Antibody Fv design against UPF0437 protein asl1434

Target, asl1434 from Nostoc sp.: MQVEETSIEEIQTKIKRLNSKAGQMKMDLHDLAEGLPTDYTQLMDVAAATYEIYRQLDELKQELKKLENAK

Starting Fv, each chain numbered sequentially: VH: QVQLVQSGAEVKKPGSSVKVSCKASGGTSSNYILSWVRQAPGQGLEYLGWILDYIDFAKYNEKFKGRVTITADKSTSTAYMELSSLRSEDTAVYYCARDDGSFVNADALEYWGQGTMVTVSS VL: DVVMTQSPLSLPVTLGQPASISCRSSQSLLDGDGDNYLYWFQQRPGQSPRRLIYKASNRDSGVPDRFSGSGSGTDFTLKISRVEAEDVGVYYCMQGLERPYTFGQGTKLEIK

Predicted starting complex, target first:
């Protein structure tokens, strides 16, 4: 129980931090799209970075769900 | 003002690996790119790759694919560049350099570290 | 990769005289926003590179006004109106349009 509770808190903290960064990246992607064709050469990199941050979020949320269900 | 402080000089044998650190402080943006550039003695500048440090997302110049690894530790604001299978041709000063701005609007290589000399010799 | 070509590679200059360095890219650096993604760096002996000019013609903070950048598309020029002793070093152009960023070969400026 205490080990599972500590792991849950650690994952929740990581999710909170990553959500903040994801919000910033989402705004960068939005600004890029709104300004196209300006900076179109950055499009693949910005999209790949945005994909990766949400992939990490999804992974953390799945891990959290597993730990909460195993309580 | 962004400040970039790199680890000290290293002497390595061929076939080994080196890991250079770059600690960042200052700046106004949480979304920035840290780049790595090297310079062999008496030669020009060569771009190695870059990282978005807070998610450990890196991309590399294809010339170095498979030998260079760029990572970050966001808890210490430190990035690392590791070069494996060292050859004498890898003897160079290695710089980290950074854009001060968001990922989308970053200006290229505004701030530079002091450089780290890596010498590869038998 | 975008190839950057500088000329001259060696530039001896009399103190107080003007200097001019040319940079050519293998493809246009002019983006849809009207900016040219061309950057100039100065490397003094024993020092790290220092950015002088961003987006072809904009001086970075603290760069003396004797430095100016110009050009568009594929042809760019860095000019120093009056060379001073502190200007000795190697000058690099770089394209910042797409990664990997690529540099010219460098121009070594010396006082003759």

All structures and binding effects here are computed, and only experiments could confirm them.

1. The predicted affinity of the H:N31L+H:S102H+L:D33N candidate (H: marks the heavy chain, L: the light; target residues have no prefix) comes out about even with the starting baseline. Neither Fv is placed reliably on the target, so contacts cannot be compared. The baseline stays.

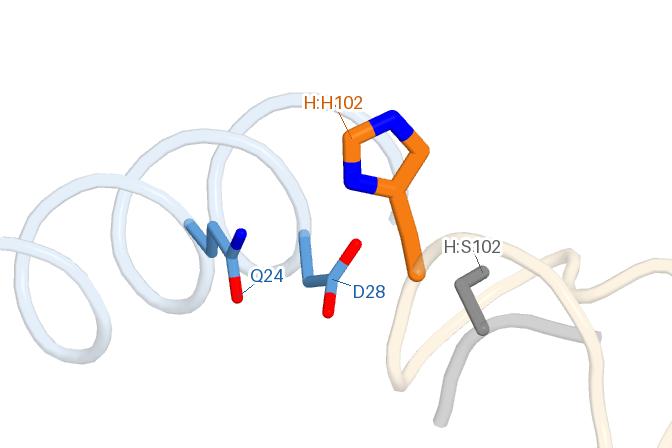
H:S102H with target Q24 and D28; close-ups show the old side chain in gray, the new in orange and target residues in blue. The close-ups each come from a single predicted structure, whose polar contacts are dashed; only those that persist from model to model count as bonds in the text.

2. With H:S30L+H:S102Y+H:F103N, the complex is predicted to form less readily. Two serines become bulkier and a CDR-H3 phenylalanine turns polar, but the binding geometry is too uncertain to suggest a cause. None is kept.

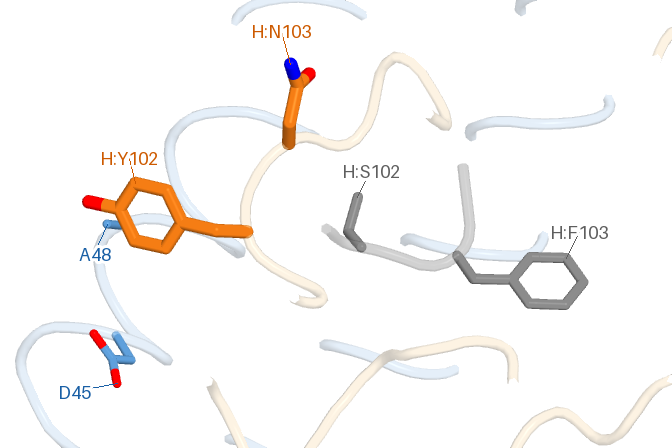
H:F103N+H:S102Y with target D45 and A48, the old binder overlaid on the new pose.

3. Introduced into the baseline, L:D31H produces a predicted gain in binding. The Fv now takes a credible position, with L:H31 in CDR-L1 hydrogen-bonding to target D39. The aspartate probably repels this carboxylate, whereas histidine can donate a hydrogen bond to it. This becomes the baseline.

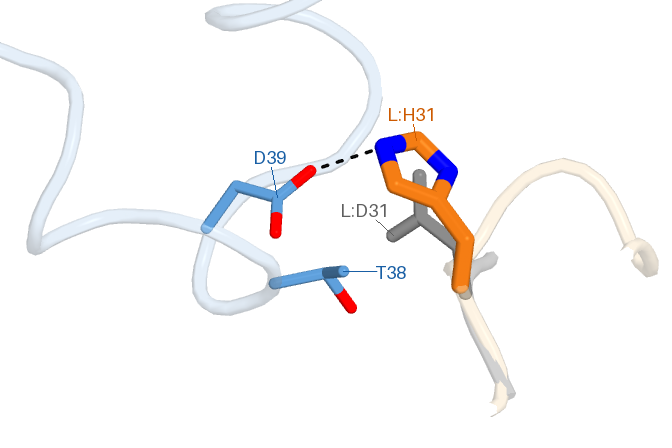
L:D31H with target T38 and D39, the old binder overlaid on the new pose.

4. Once H:F103R is in the sequence, computed affinity is far lower. In the baseline, H:F103 rests against target M25, D45 and V46, and makes a backbone hydrogen bond to D28. The arginine candidate has no dependable placement. Despite the nearby acids, this spot seems to need a nonpolar ring to cover the methionine and valine. H:F103 stays.

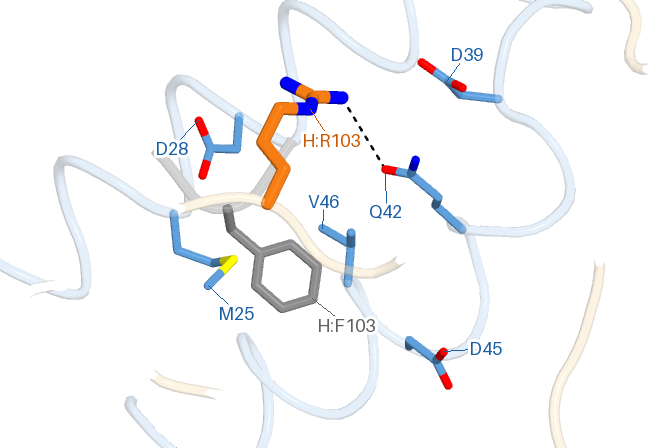
H:F103R with target M25, D28, D45 and V46.

5. The modelled affinity of H:F57Y+L:H31D+L:E98Q comes out far behind the baseline. Beforehand, H:F57 in CDR-H2 lies against target A48, A49 and E52, while L:H31 and L:E98 hydrogen-bond to D39 and T41 respectively. Afterward, the docking is uncertain. Returning an acid to L:31 reverses the earlier gain and likely contributes, though the three effects cannot be separated. The baseline holds.

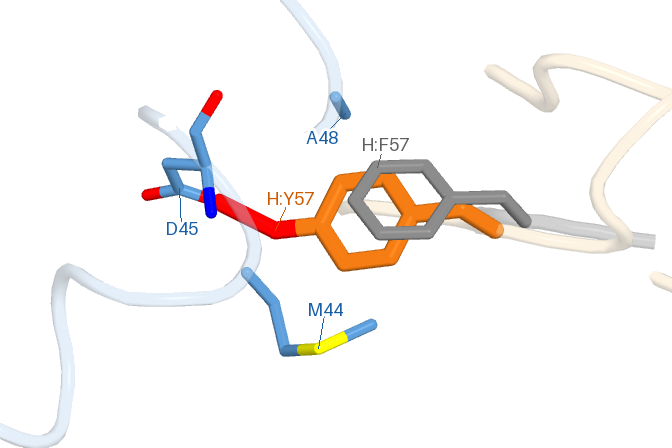
H:F57Y with target M44, D45 and A48, the old binder overlaid on the new pose.

6. If the binder takes H:S29Y+H:Y54D+H:I55F, the complex is expected to form less readily. In the baseline, H:S29 only grazes target K21 and Q24, H:Y54 leans on K21, and H:I55 fits against E52, I53 and Q56, with a backbone hydrogen bond to Q56. The candidate cannot be positioned with confidence, so disrupted CDR-H2 packing is only a plausible cause. It is dropped.

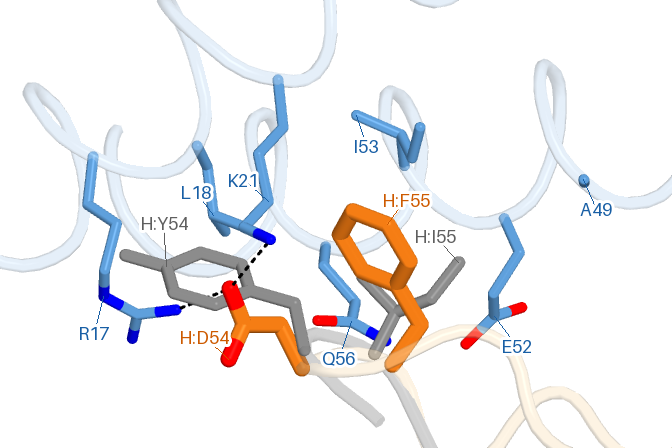
H:I55F+H:Y54D with target L18, K21, E52, I53 and Q56.

7. Added to the baseline, H:S30Q+H:I55T+H:F103N produces a large predicted loss in binding. H:S30 hardly reaches target K21, but H:I55 and H:F103 both cover helical surface. Making them smaller and polar probably strips away hydrophobic contact, although no trustworthy geometry emerges to show it. Nothing carries forward.

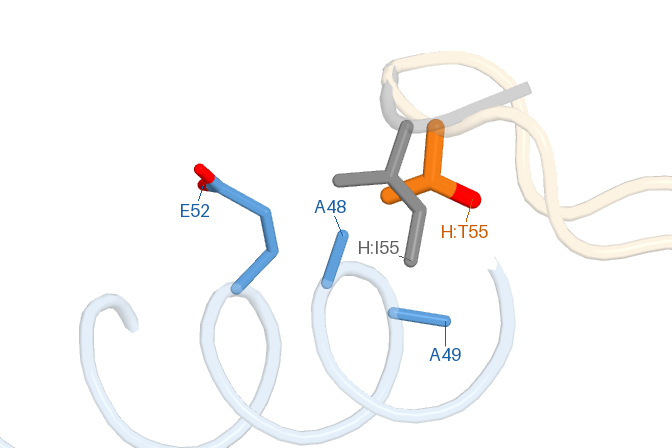
H:I55T with target A48, A49 and E52, the old binder overlaid on the new pose.

8. With H:N31S+H:Y54E+L:H31D in place, expected affinity is lower. The substitutions replace an asparagine that skims target K21, a ring that presses on it, and the histidine bonded to D39. The new contacts are unresolved. Any attraction between glutamate and K21 seems insufficient to offset the missing ring and histidine. The baseline remains.

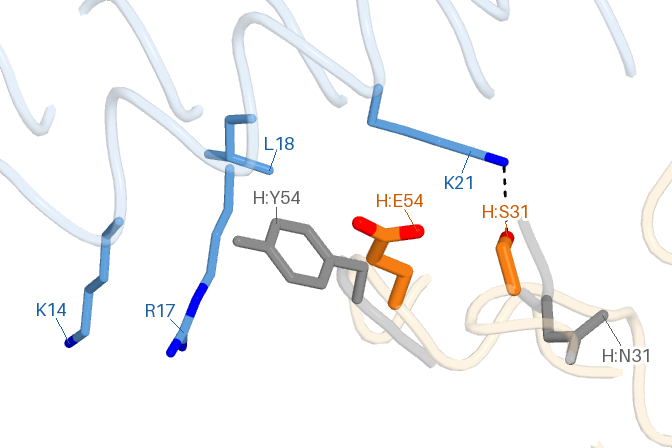
H:Y54E+H:N31S with target K14, R17, L18 and K21.

9. The computed affinity of H:Y54F+H:N105R+L:D35N comes out ahead of the baseline. Where H:Y54 meets only target K21, H:F54 also reaches L18 and I53, suggesting that the ring settles better among aliphatic side chains without its hydroxyl. Neither H:105 nor L:35 holds a persistent target contact before or after, though their shift toward positive charge may suit this acidic site. Credit cannot be divided, and all three enter the baseline.

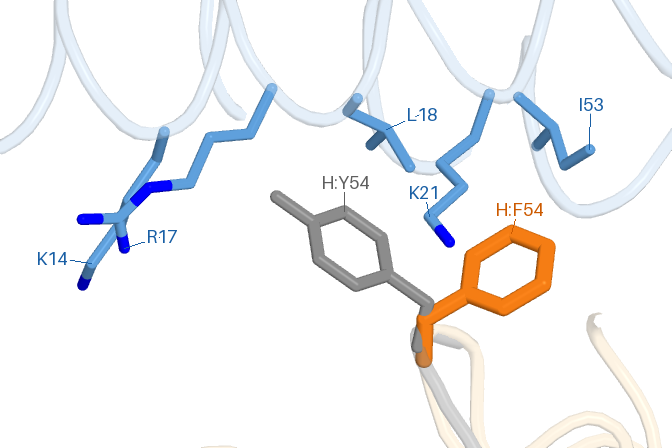
H:Y54F with target L18, K21 and I53.

10. If the binder undergoes H:I55M, the complex is predicted to form less readily. Methionine keeps the packing against target A49, E52 and I53 but loses Q56, backbone hydrogen bond included. New contacts elsewhere, such as a hydrogen bond from H:S30 to K21, do not compensate. Branched isoleucine may seat the loop better than flexible methionine, and it stays.

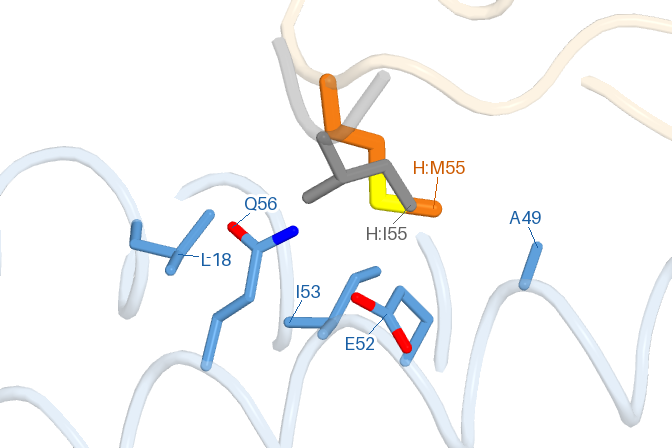
H:I55M with target A49, E52, I53 and Q56.

11. Introduced into the baseline, H:F57Y produces a modelled loss in binding. Phenylalanine covers target A48 and A49; tyrosine keeps A48, gives up A49 and hydrogen-bonds to D45. H:Y32 and H:W50 gain packing, but the backbone bond between H:F103 and D28 disappears. Accommodating the hydroxyl may shift the interface at a net cost. H:F57 is retained.

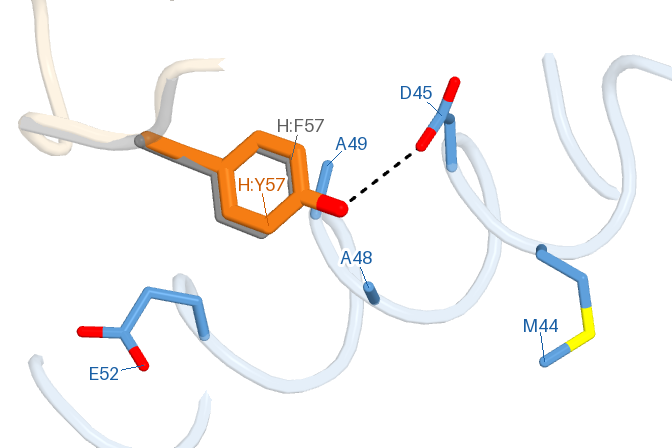
H:F57Y with target D45, A48, A49 and E52.

12. Once H:Y32D+H:F54Q+H:K59N is in the sequence, predicted affinity is lower. H:32 trades packing on target K21 and Q24 for a salt bridge to K21. H:Q54 keeps K21 and hydrogen-bonds to R17 but leaves L18 and I53. H:59 exchanges packing and a salt bridge with D45 for a hydrogen bond. Elsewhere, H:K74 approaches the like-charged R17, and H:F103 loses its bond to D28. The added polar contacts apparently cannot repay these costs, and the baseline stands.

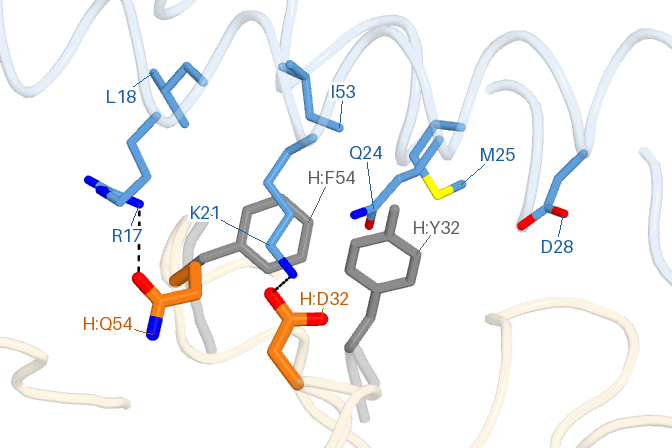
H:F54Q+H:Y32D with target R17, L18, K21, Q24 and I53.

13. The expected affinity of H:D56G+L:Y37H+L:A56V comes out ahead of the baseline. None of these positions touches the target consistently, before or after. Elsewhere, H:W50 gains packing against target D45, H:R105 meets D31, and L:H31 hydrogen-bonds to Q42, while H:Y32 releases Q24 and H:I55 releases A49. The effect looks indirect, perhaps through loop shape or reduced negative charge, and the contacts single out no substitution. All three join the baseline.

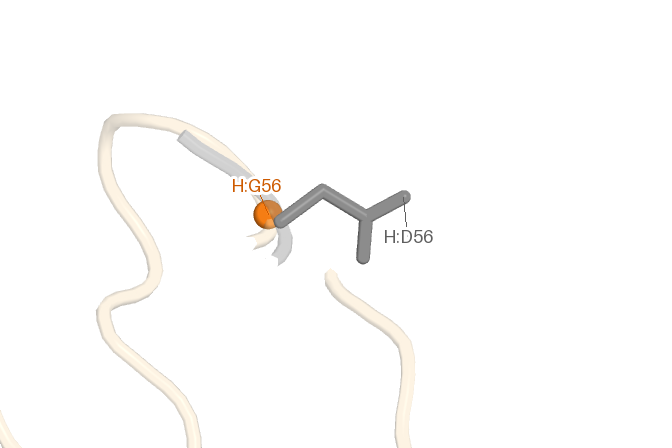
H:D56G, with no target residue near enough to draw.

14. With L:G32S, the complex is predicted to form about as readily. Serine preserves glycine's backbone hydrogen bond to target D39, adds another bond to it, and nestles against G35 and T38. H:Y32 gains a hydrogen bond to K21, while H:R105 loses its packing on D31. These changes may cancel, and the baseline keeps glycine.

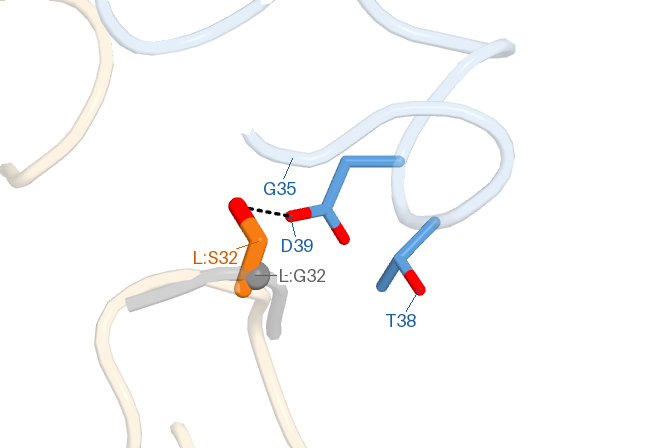
L:G32S with target G35, T38 and D39.

The best design is candidate 13, carrying H:Y54F+H:D56G+H:N105R+L:D31H+L:D35N+L:Y37H+L:A56V. It is predicted to bind far better than the starting Fv, with moderate confidence in the modelled interface.

Final Fv: VH: QVQLVQSGAEVKKPGSSVKVSCKASGGTSSNYILSWVRQAPGQGLEYLGWILDFIGFAKYNEKFKGRVTITADKSTSTAYMELSSLRSEDTAVYYCARDDGSFVRADALEYWGQGTMVTVSS VL: DVVMTQSPLSLPVTLGQPASISCRSSQSLLHGDGNNHLYWFQQRPGQSPRRLIYKVSNRDSGVPDRFSGSGSGTDFTLKISRVEAEDVGVYYCMQGLERPYTFGQGTKLEIK

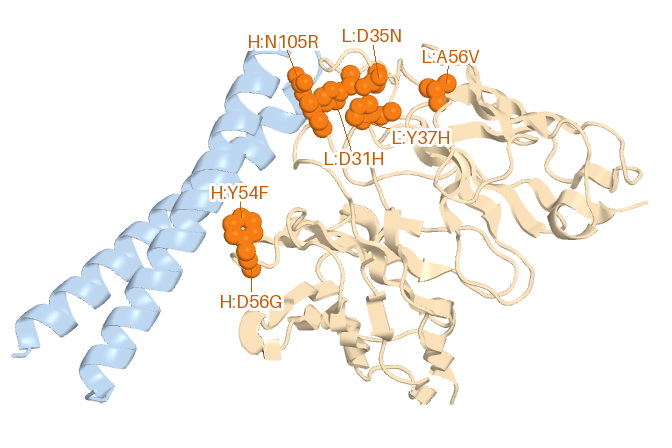
The whole final complex, with the target pale blue, the binder pale orange and side chains that differ from the start as orange spheres.

The predictions favor hydrophobic side chains against this target's helices: H:F103 over M25 and V46, H:F54 against L18, K21 and I53, H:I55 beside I53 and Q56, and H:F57 over A48 and A49. Single substitutions support H:F103, H:I55 and H:F57, whereas the evidence for H:F54 comes only from combinations.

Around that core, the models favor cations and hydrogen-bond donors facing the target's acids. H:K59 pairs with D45, H:R105 with D31, and H:S102 with D28, while L:H31 bonds to D39 and Q42, and the L:G32 backbone to D39. H:W50 and H:V104 add packing against D45 and D28 respectively, and L:E98 hydrogen-bonds to T41.

The predictions argue against aspartate at L:31, arginine at H:103, methionine at H:55 and tyrosine at H:57, and more tentatively against acids or glutamine at H:54. They do not favor giving up well-fitted nonpolar packing for an extra hydrogen bond.